The target is a DUF3718 domain-containing protein from Vibrio: MKRTFAYLLSILCALPIYAGQTKSNLTIEHLRVRKSVAYIKFSECSYYSRVYLNSEYEKLMYSVATAAALANKRVSVEFNGDDCSKKELELVYIDVLTV

The starting binder is a nanobody, numbered sequentially along its chain: QVQLVESGGGPVEAGGSLRLSCAASGRISSRYFRAWFRQAPGKEREFLSVLNTAFNLSSIADSVKGRFTMSRDPAKITVYLQMNGLKPEDTAVYYCAAVKFLAAKKGGIRVDVADWGQGTQVTVSS

All structures and effects on binding described here come from a prediction model, not from laboratory tests.

What does the substitution A103S in the binder's CDR3 do? Predicted binding is much weaker. Alanine rests against the target's Y93 and D95, whereas the serine variant cannot be placed reliably on the target. This spot may tolerate a hydroxyl poorly.

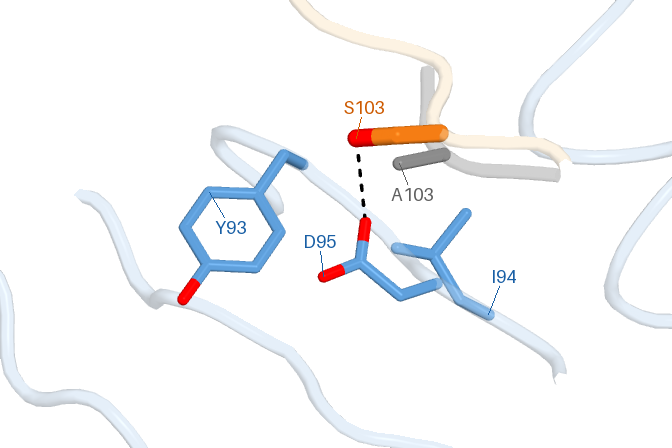
A103S beside target Y93, I94 and D95, with the old side chain gray, the new one orange and the target's residues blue. Dashes in these pictures mark polar contacts in a single prediction; the text goes by what most predictions agree on, which may be fewer bonds.

How does F101M, also in CDR3, fare? It is predicted to impair binding severely. Phenylalanine lies across target strand residues D95, V96 and L97, and methionine yields no dependable pose. A flexible chain probably cannot replace that broad, nonpolar ring.

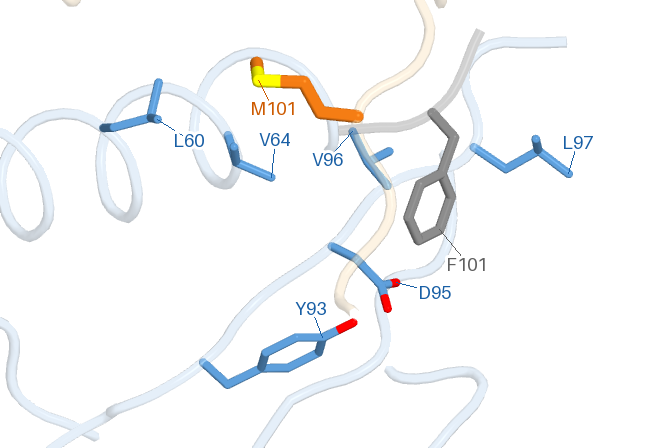
F101M laid onto the earlier pose, near target D95, V96 and L97.

What follows from K105I in CDR3? The variant is a poorer predicted binder. Both side chains touch target Y93, and binder K100 even gains contact with target V99, so the contacts do not explain the decline.

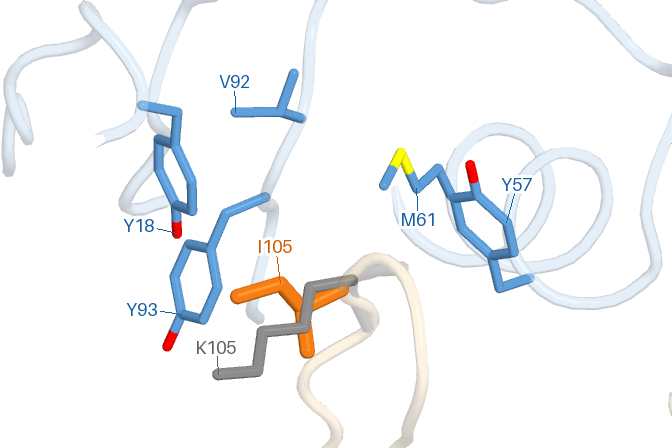
K105I with target Y57, V92 and Y93.

What is the effect of A104V in CDR3? Predicted binding is stronger. Valine keeps alanine's contacts with target L60 and M61 and its backbone hydrogen bond to I94, and also reaches Y57, probably filling this hydrophobic site better. The pose shifts: binder K100 meets target V99, while binder N52, S59 and K65 give up some contact with the target's helix. This design becomes the template, the running best on which later trials build.

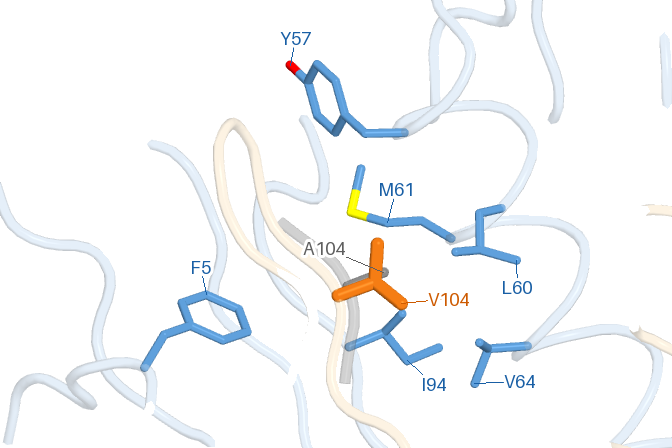
A104V among target Y57, L60, M61 and I94.

What does V104I do at the same position? It is predicted to destabilize the complex greatly. Isoleucine retains target L60, M61 and I94 but loses Y57, and in the shifted pose binder I109 leaves target L60. The extra carbon seems to exceed the available space.

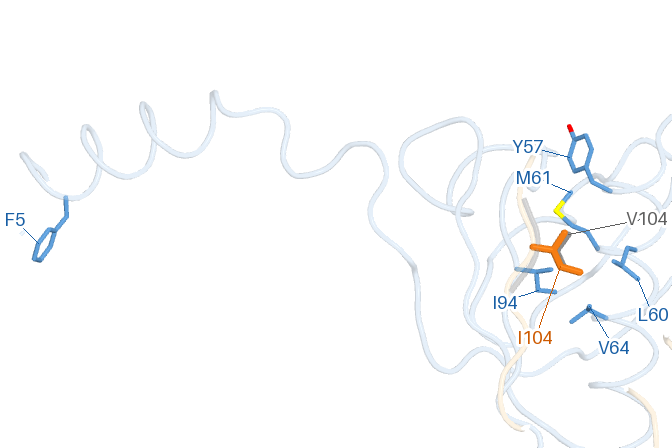
V104I among target Y57, L60, M61 and I94.

How does F55G in CDR2 compare with the template? It is a far poorer predicted binder. Phenylalanine leans on target T66, while glycine makes no lasting contact. The pose moves, and despite new contacts elsewhere, binder Y32 loses target A67 and binder K106 loses target Y57. Having no side chain here may both remove a support and loosen the loop.

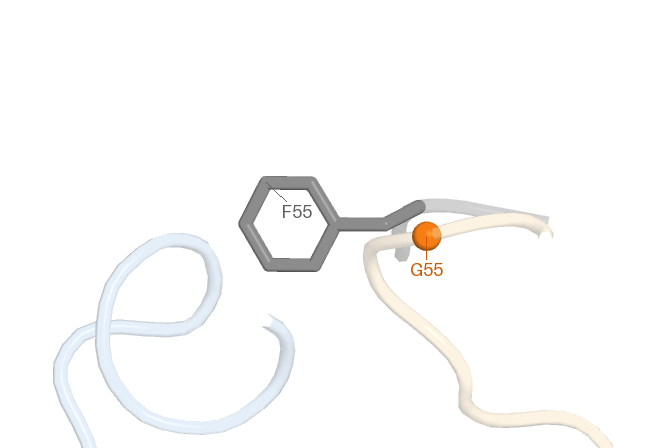
F55G, with the old binder laid onto the new pose and no target residue close enough to draw.

What happens with Y32L in CDR1? It is predicted to improve binding. Leucine keeps tyrosine's contacts with target A67 and A71 and adds T98, suggesting that a compact aliphatic group suits these small helix residues. Binder V50 and S59 also meet target L60 and binder N52 regains a hydrogen bond to target T66, although binder K106 leaves target Y57. Y32L joins A104V in the template.

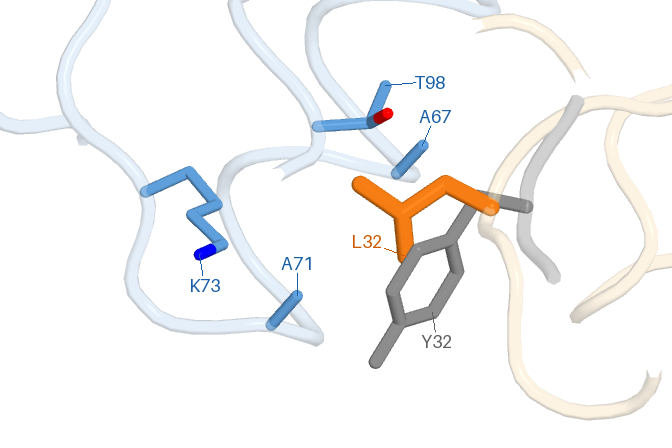
Y32L with target A67, A71 and T98.

What comes of F55D in CDR2? It is predicted to stabilize the complex. The ring's contacts with target T66 and L70 give way to a hydrogen bond from target S63, whose hydroxyl is a natural partner for a carboxylate. Binder F33 gains target V96 and T98 and binder L57 gains target L60, while the latest V50, N52 and S59 contacts disappear. Unlike glycine, aspartate offers a new attachment, which may explain their different outcomes. The template now includes F55D.

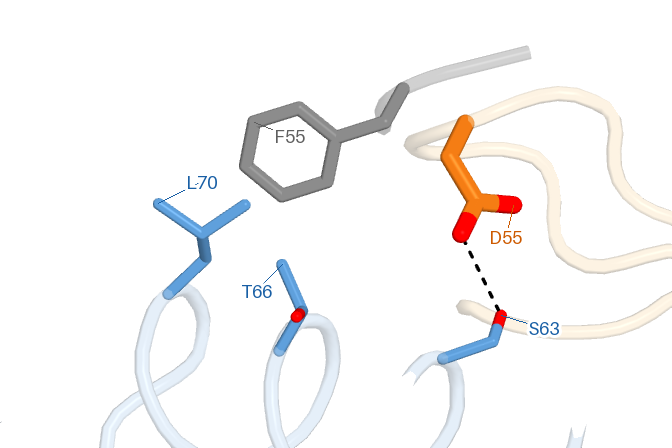
F55D with target S63, T66 and L70.

How does N52H in CDR2 turn out? Predicted binding is much weaker. Asparagine hydrogen-bonds to both the backbone and side chain of target S63, whereas histidine rests against A67 instead. Binder D55 also loses its bond to S63, and binder F33 loses target V96 and T98. A new salt bridge from binder K106 to target E58 apparently cannot compensate.

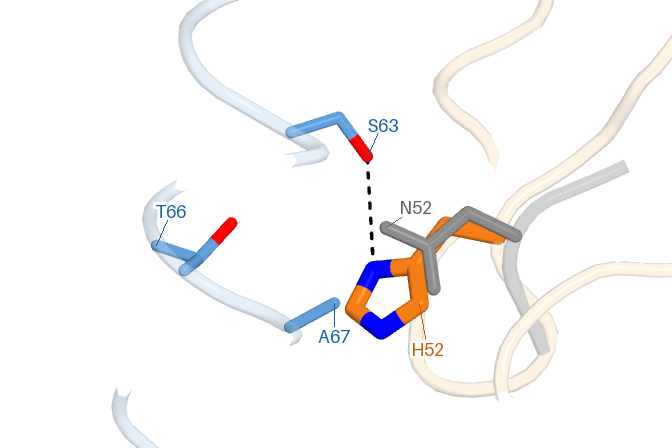
N52H with target S63, T66 and A67.

What does G108Y in CDR3 change? Predicted binding stays about the same. Glycine has no steady partner, while tyrosine reaches target F5, and binder I109 settles against target L60. These additions seem to contribute little.

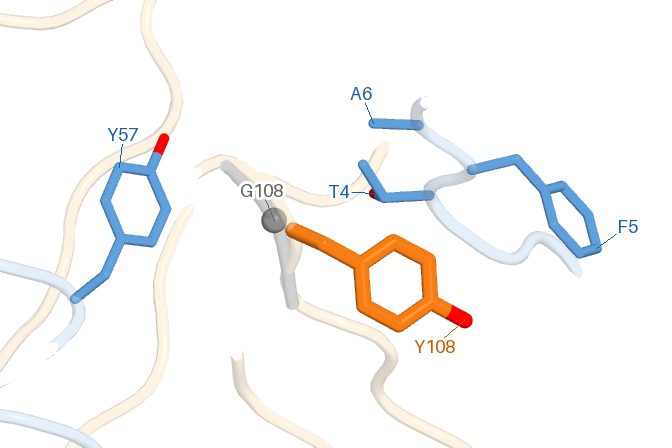
G108Y near target F5 and Y57, with the old binder laid onto the new pose.

And what of G107L, next door? It is a comparable predicted binder. Neither glycine nor leucine stays in contact with the target, so the added hydrophobic surface probably goes unused.

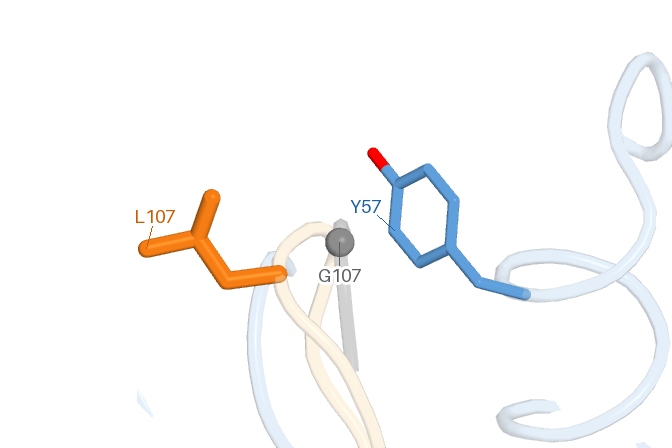
G107L with target Y57.

How does G108D affect the complex? Its predicted stability is essentially unchanged. Aspartate, like glycine, finds no regular partner, though binder I109 again meets target L60. Tolerance of both a ring and a charge suggests that position 108 is peripheral.

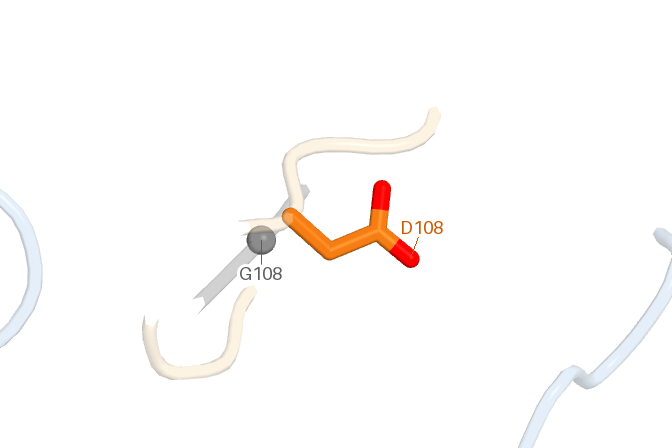
G108D, with the old binder laid onto the new pose and no target residue close enough to draw.

What is the result of F101H in CDR3? It is predicted to impair binding greatly. Histidine keeps phenylalanine's contacts with target D95 and L97 and adds a hydrogen bond to D95, so the contacts alone do not account for this. Taken with methionine, it suggests a need for a ring that is both large and nonpolar.

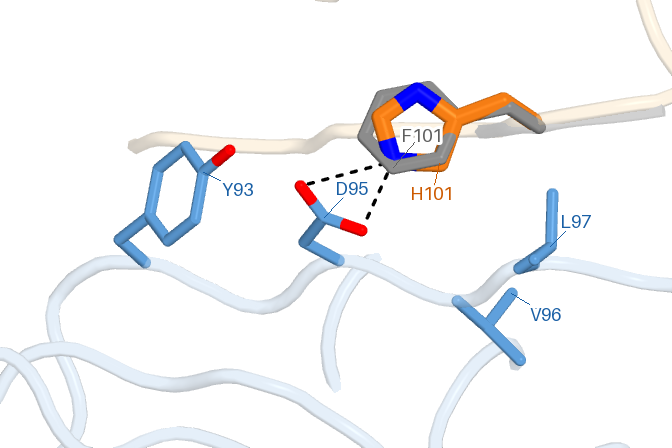
F101H with target Y93, D95, V96 and L97.

What does F33L in CDR1 bring? Predicted binding is roughly equal to the template's. Phenylalanine sits against target V64, A67, V96 and T98, while leucine only grazes A67, V96 and T98. The pose shifts, and binder L32 trades target A71 for L70, an adjustment that may offset the looser fit.

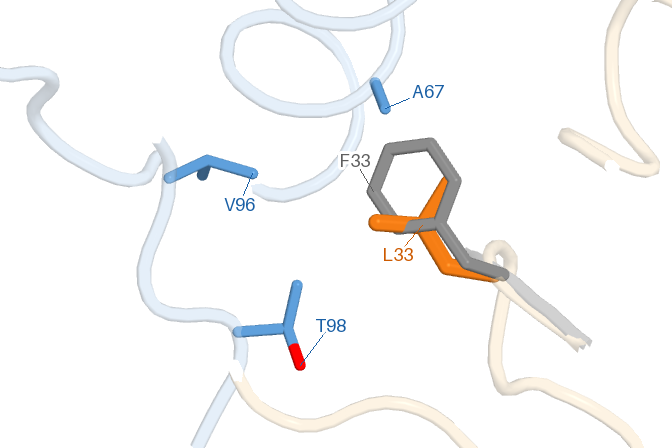
F33L near target A67, V96 and T98, with the old binder laid onto the new pose.

How does I109Q in CDR3 fare? It is predicted to leave binding much as it was. Both residues merely brush target L60, which probably explains why polarity matters little here.

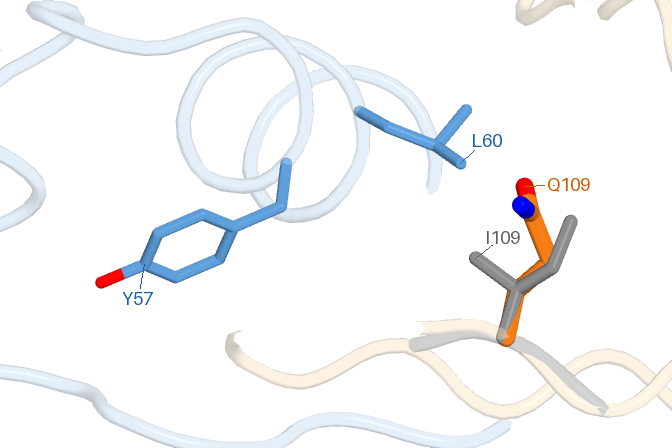
I109Q with target Y57 and L60.

What does N52L in CDR2 do? It gives a far poorer predicted binder. Leucine touches target S63 and V64 but cannot reproduce asparagine's hydrogen bonds. Binder D55 again loses target S63, and binder F33 and L57 lose target V64 and L60, respectively. As with histidine, disrupting the bonds around S63 is the likely cost.

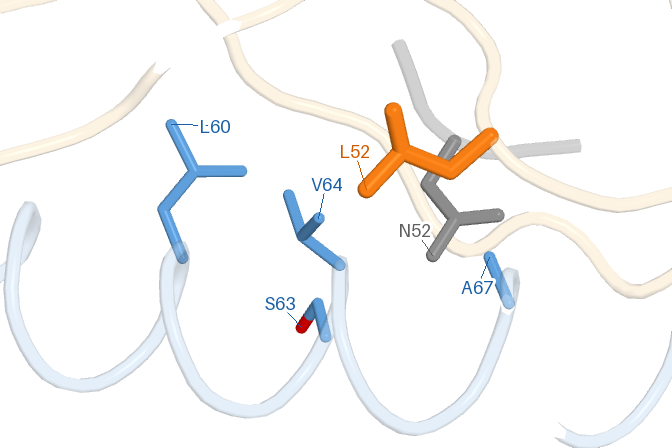
N52L with target L60, S63, V64 and A67.

The best design overall carries Y32L+F55D+A104V, with a confidently modelled interface and much stronger predicted binding than the start: QVQLVESGGGPVEAGGSLRLSCAASGRISSRLFRAWFRQAPGKEREFLSVLNTADNLSSIADSVKGRFTMSRDPAKITVYLQMNGLKPEDTAVYYCAAVKFLAVKKGGIRVDVADWGQGTQVTVSS

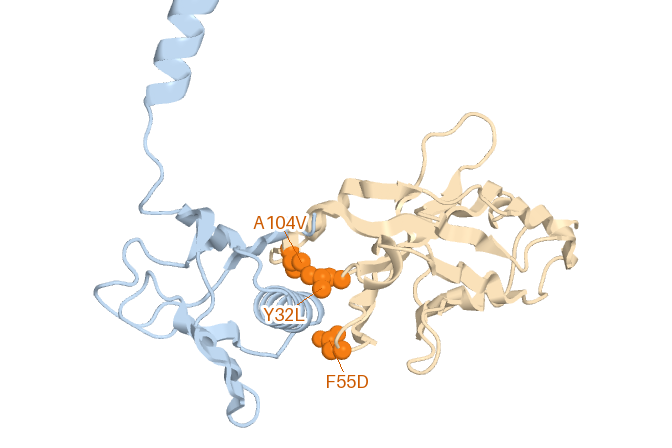
The final complex, with the target pale blue, the binder pale orange and the side chains that differ from the start as orange spheres.

The predictions favor a binder whose CDR3 runs along the target's strand and the loop after it, with binder V104, L102 and K100 forming backbone hydrogen bonds to target I94, V96 and T98, respectively. On that stretch they favor phenylalanine at 101 against target D95 and L97, alanine at 103, and lysine at 105 against target Y93. Position 104 does best with valine, which meets target Y57, L60 and M61.

Along the target's helix, they favor leucine at binder position 32 against A67 and A71, and the small polar pair N52 and D55 bonding to target S63. Binder position 33 accepts phenylalanine or leucine, and the substitutions tried at 107 to 109 make little difference.

The choices to avoid are histidine or leucine at 52, glycine at 55, methionine or histidine at 101, serine at 103, and isoleucine at 104 or 105.